A binder for this site on the ribonuclease VapC from Cyanophyceae has to reconcile two kinds of chemistry. The target's helices expose a nonpolar patch, which gains from being shielded from water, but around it lie charged side chains, mostly lysines, which are costly to bury without a partner. All structures and effects described here come from computed assessments of the interface, not from experiments.

Target sequence: MGYLLDTNMVTAILKENPKVTNQLESLNRQNEEVFISGITYYEIERGLLAVKAVKKLSDFEKFLKKYQILLLDDMAIFQKASEIYADLKQRGLPIQDADIFIAATATIHNLIVVSHDSDLLRIKELQLEDWLQEELN

Starting minibinder, 93 residues: NKVLEFLEAWKENPDKLTDTEIASMAYDAYAEIIESGDPVYALAFDYDDMSIEQLEAMLEAAEAQQKDHPDNQIAKDFVSEIKRVLAKKRAAQ

In the starting model, binder helix 3 lays V40, Y41, L43 and A44 across the patch, while V3 and L4 of binder helix 1 meet target V51. Around the edge, binder E8, D46, D49 and E81 form salt bridges with target K52, K56, K55 and K15, respectively. Each mutant is made from the running best, initially this design, and compared with it. All substitutions are in the binder.

The mutant Y41->L ranks about level with the start. Leucine lies against target G47 and V51 just as tyrosine does, which suggests that this helix 3 position needs nonpolar surface but neither a ring nor a hydroxyl. The running best keeps Y41.

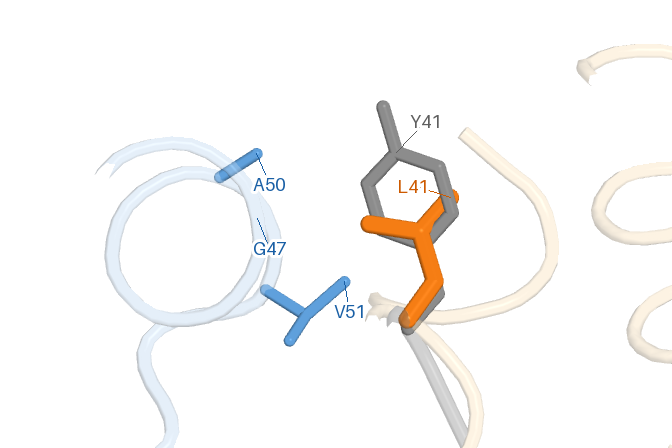
Y41->L beside target G47, A50 and V51, with the old side chain gray, the new one orange and target residues blue. Dashes in these pictures mark polar contacts in a single prediction; a bond that most other predictions lack is treated as absent in the text.

D49->Y + R84->M comes out behind in the prediction. Binder D49 pairs with target K55, while binder R84 hydrogen-bonds to the backbone of target K15 and E16. The mutant cannot be placed reliably, and the loss of either charged group could be responsible.

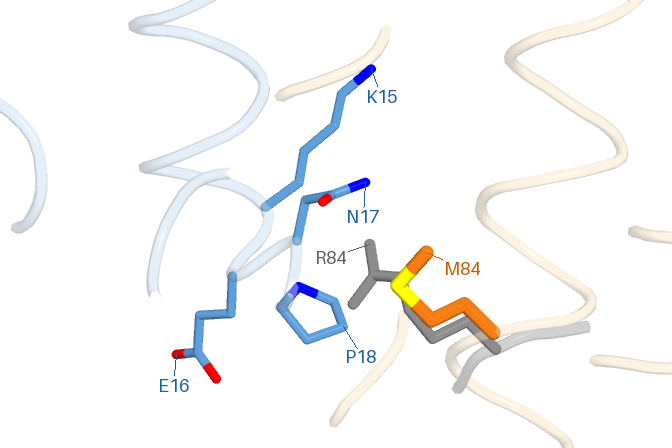
R84->M near target K15, E16, N17 and P18.

For V40->H, the predicted effect is strongly negative. Valine sits against target I44 and G47, where glycine's lack of a side chain lets the helices approach closely. No dependable arrangement emerges with histidine, probably because its larger, polar ring fits this close approach poorly.

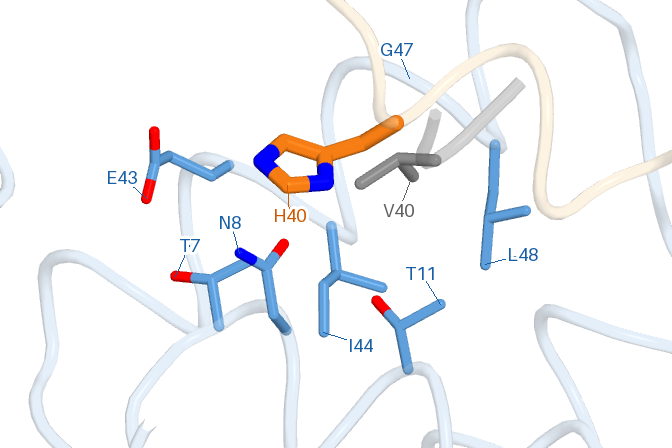
V40->H among target T11, E43, I44, G47 and L48.

E81->D ranks higher and becomes the running best. Both acids, projecting from binder helix 5, rest against target K15 and form a salt bridge with it, so the contacts alone do not explain the gain. Aspartate is a methylene shorter and may give up less freedom in holding the lysine.

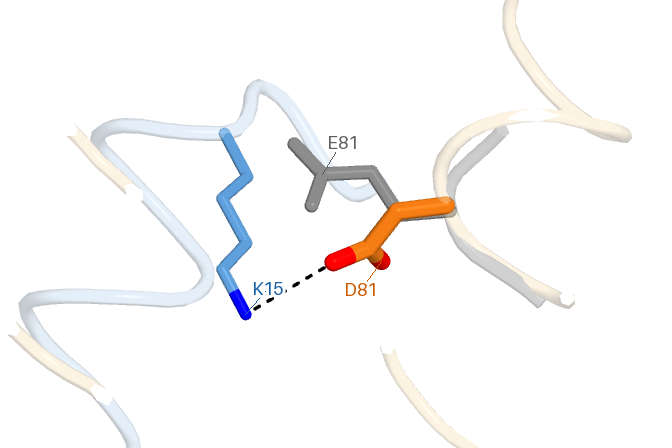
E81->D beside target K15.

F45->E + D48->R falls far behind in the prediction. In the running best, binder loop residue F45 only grazes target K56, and binder D48 lies near the like-charged target E16. Both substitutions look electrostatically attractive, yet the modelled complex becomes uncertain. Either might disturb the loop's shape, which simple charge matching overlooks.

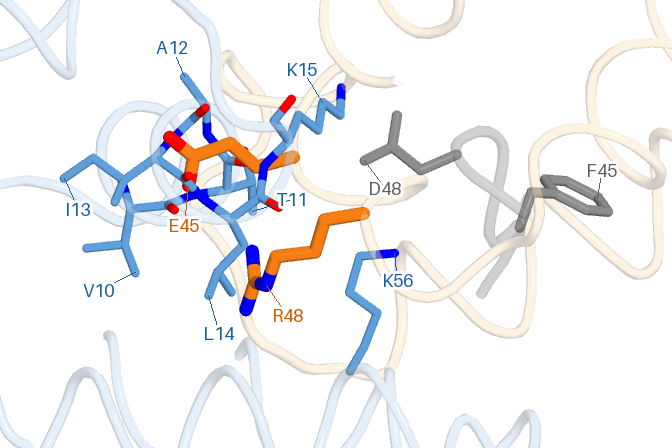
F45->E + D48->R laid onto the earlier design's pose, near target L14, K15 and K56.

With V40->M + D46->W, the design ranks far lower. Binder V40 here touches target I44, G47 and L48, and binder D46 pairs with target K56. The mutant has no well-defined placement. Methionine may crowd the patch, and tryptophan trades a charge for bulk, but their shares cannot be separated.

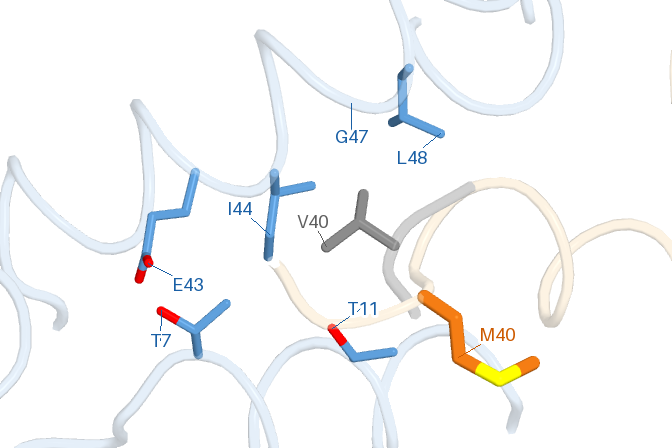
V40->M facing target I44, G47 and L48.

The predicted effect of L43->K + D48->H is large and negative. Binder L43 nestles among target T11, L14, K15, L48 and K56, whereas binder D48 merely neighbours target E16. The mutant's contacts are uncertain, but a positive charge in a largely nonpolar pocket flanked by lysines is a plausible cause. The histidine may contribute too.

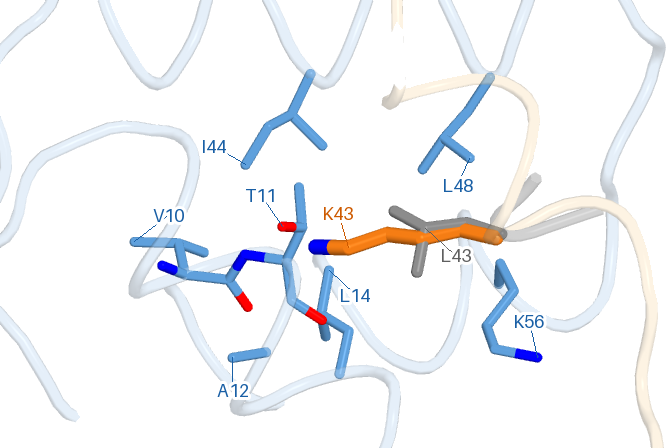
L43->K laid onto the earlier design's pose, among target T11, L14, L48 and K56.

L7->V + V40->I comes out ahead in the prediction, and both substitutions join D81 in the running best. Binder residue 7 stays marginal, now brushing target K52 as well as V51. Isoleucine keeps valine's branch at the beta carbon and its contact with target I44 and G47, while exchanging target L48 for E43. The salt bridge from binder E8 to target K52, seen in the start, also reappears. Neither substitution can take the credit alone.

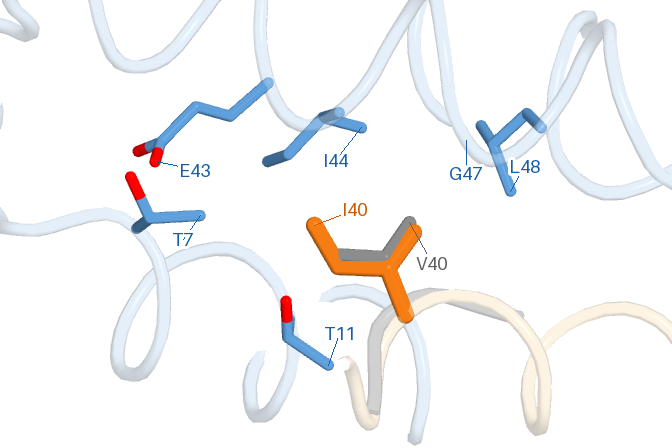
V40->I beside target E43, I44, G47 and L48.

V79->I leaves the ranking essentially unchanged and is not kept. Neither side chain at this helix 5 position makes lasting contact with the target, so the extra carbon presumably has little to offer the interface.

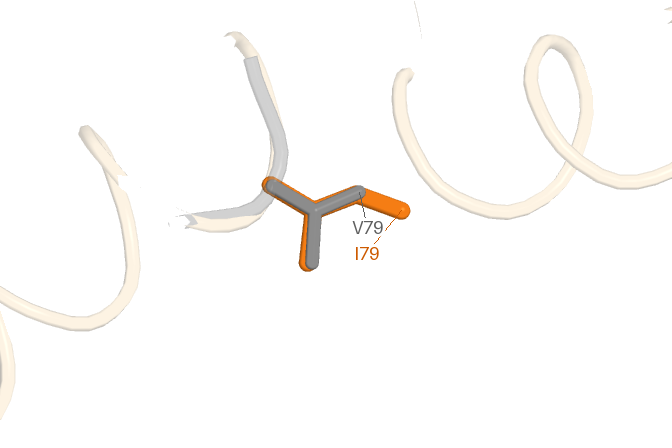
V79->I, with no target residue close enough to be drawn.

Y41->F + L43->I ranks far below the running best. Phenylalanine preserves the contacts with target G47 and V51. Isoleucine keeps the backbone hydrogen bond to target K56 but no longer nestles against target L14 or K56. Nearby, binder I40 loses target G47, and binder A44 loses target V51. Since position 41 tolerates leucine, the likelier cause is position 43, where moving the branch closer to the backbone may shift how helix 3 sits.

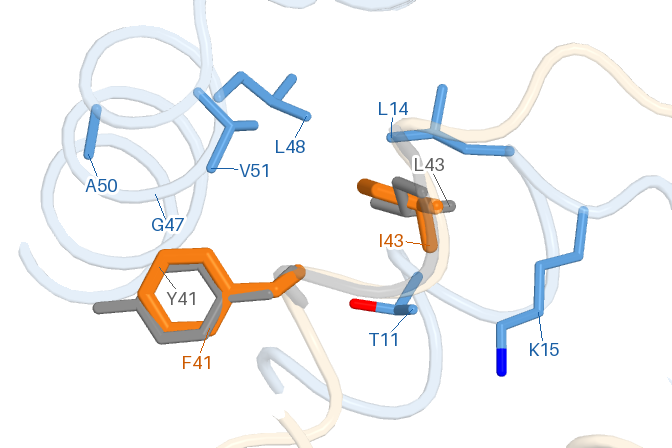
Y41->F + L43->I against target T11, L14, K15, G47, L48 and V51.

The predicted effect of D49->E is about neutral, and the running best retains aspartate. The salt bridge from this loop position to target K55 gives way to a glancing contact. That particular pairing may be worth little, or a negative charge nearby may be enough.

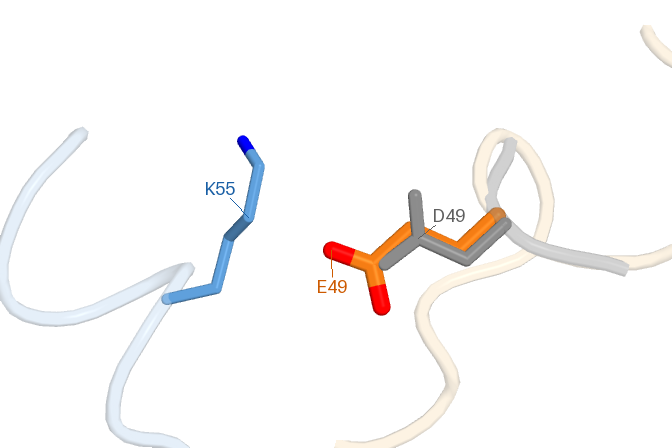
D49->E beside target K55.

I40->L + K88->N ranks lower. Leucine still meets target I44 and G47 but loses E43, while asparagine gives up the salt bridge from binder K88 to target E16 and finds no steady partner. The altered branching, the missing charge or both could account for the decline.

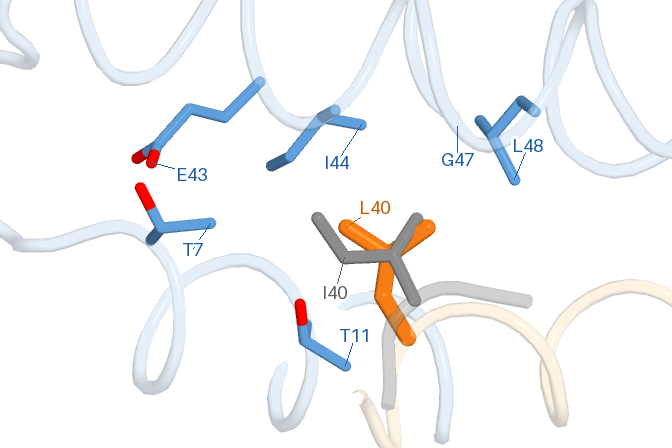
I40->L near target E43, I44 and G47.

A44->S + D46->W comes out far behind in the prediction. Beforehand, binder A44 touches target V51, and binder D46 lies along target K55 while pairing with K56. Afterwards, the binder's position is unresolved. Both mutants containing W46 fare very poorly, which casts suspicion on it, although a serine hydroxyl beside a valine could also be costly.

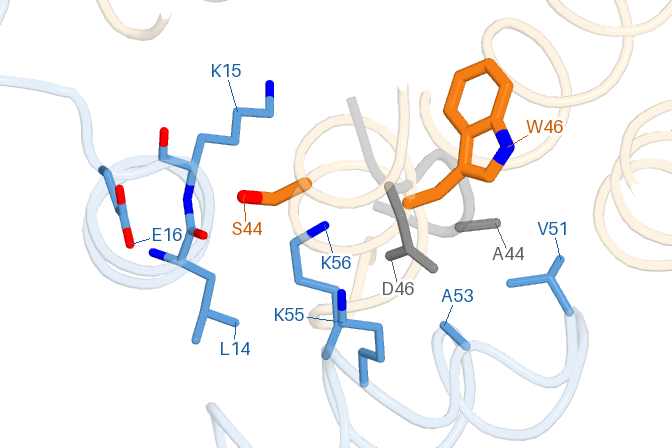
A44->S + D46->W laid onto the earlier design's pose, near target V51, K55 and K56.

L4->E + R90->K has a negative predicted effect. Glutamate stays against target K52 and gains a salt bridge to it, but loses leucine's contact with target V51. Binder residue 90 has no stable contact in either form. The likely lesson is that an exposed ion pair does not repay the loss of nonpolar cover.

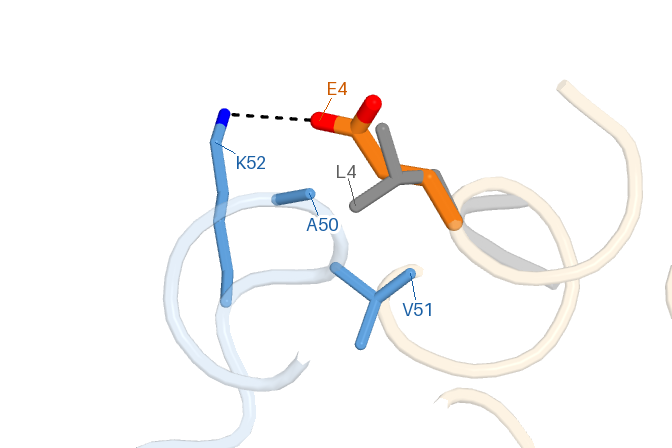
L4->E beside target A50, V51 and K52.

The mutant V7->Y ranks far lower. Valine only skims target V51 and K52, and tyrosine adds just a light touch on target V54, so the contacts do not explain so large a drop. The ring may be hard to accommodate alongside the binder's own helices.

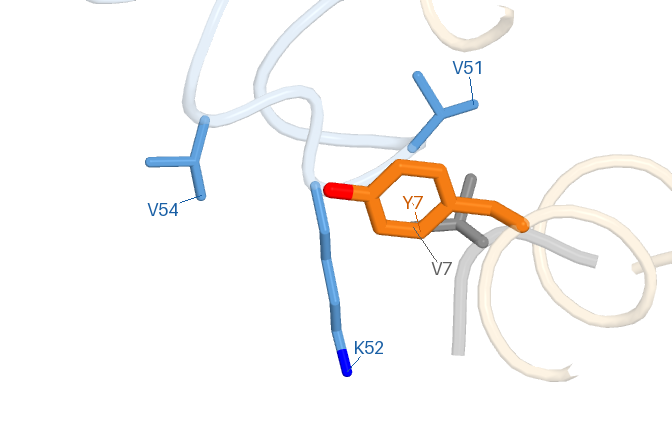
V7->Y near target V51, K52 and V54.

For I40->V + Y41->L, the predicted effect is positive, and this mutant becomes the running best. The restored valine touches target I44 and G47 but not E43, and leucine takes over tyrosine's contacts with target G47 and V51. No new contact at either position explains the gain. Because Y41->L alone is neutral in the starting design, the value of these side chains may depend on their surroundings, which now include binder V7.

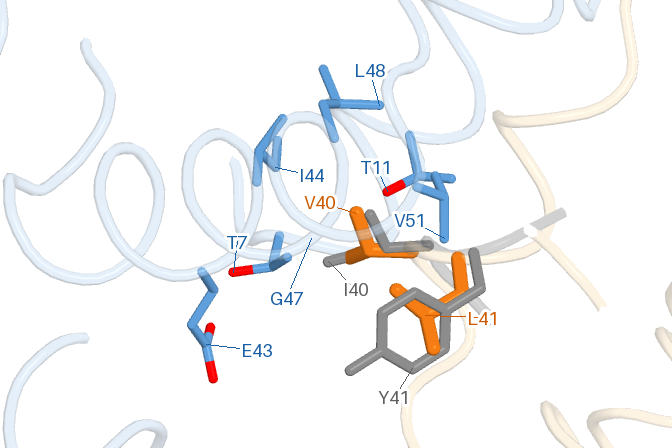
I40->V + Y41->L facing target E43, I44, G47 and V51.

V40->R + D81->A lands far behind in the prediction. It puts a long, charged side chain where valine meets target I44 and G47, and removes the acid that pairs with target K15. No trustworthy complex results. The outcome with histidine suggests that arginine fits poorly at position 40, though the lost acid may add to the cost.

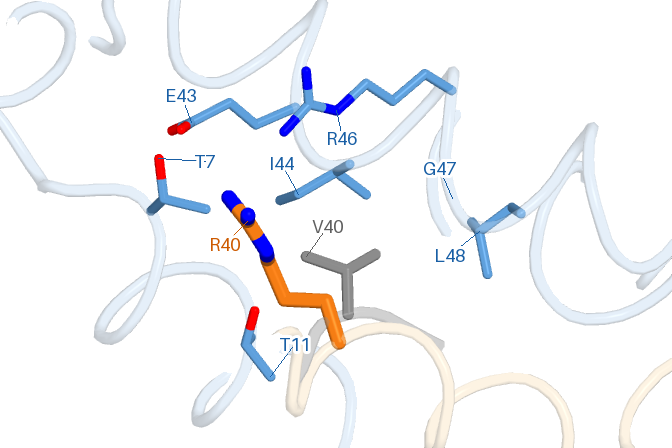
V40->R among target E43, I44, R46, G47 and L48.

The best design overall carries L7->V + Y41->L + E81->D relative to the start. It ranks far higher than the start, and its interface is predicted with confidence.

Final sequence: NKVLEFVEAWKENPDKLTDTEIASMAYDAYAEIIESGDPVLALAFDYDDMSIEQLEAMLEAAEAQQKDHPDNQIAKDFVSDIKRVLAKKRAAQ

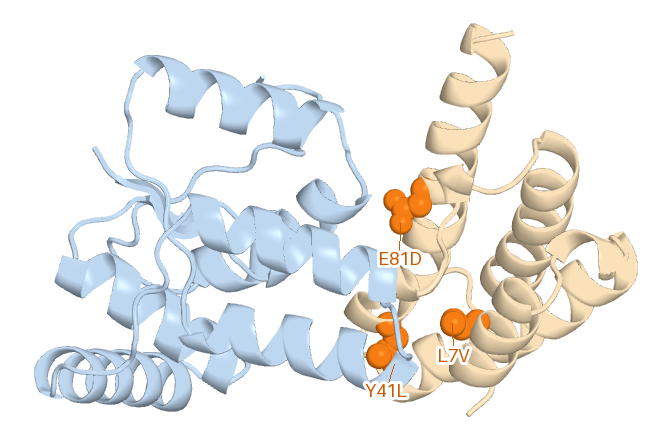
The final complex, with the target pale blue, the binder pale orange and the side chains that differ from the start as orange spheres.

Against this target, the predictions favor a compact nonpolar face on binder helix 3. Its centre is L43, set among target T11, L14, K15, L48 and K56. Binder position 40 suits a small, beta-branched side chain, valine or isoleucine, against target I44 and G47. Binder position 41 accepts tyrosine or leucine, with leucine in the best combination, and joins binder V3, L4 and A44 in covering target V51. A modest aliphatic residue suits binder position 7.

At the rim, the favored design offers complementary charges: binder E8, D46, D49 and D81 face target K52, K56, K55 and K15, and binder K88 faces target E16. Aspartate is preferred to glutamate at position 81, whereas either serves at 49. The predictions argue most directly against histidine at binder position 40 and tyrosine at 7. Less certainly, since the evidence comes from paired substitutions, they argue against long side chains at 40, a charge or altered branching at 43, tryptophan at 46, and trading the nonpolar contact at 4 for a salt bridge.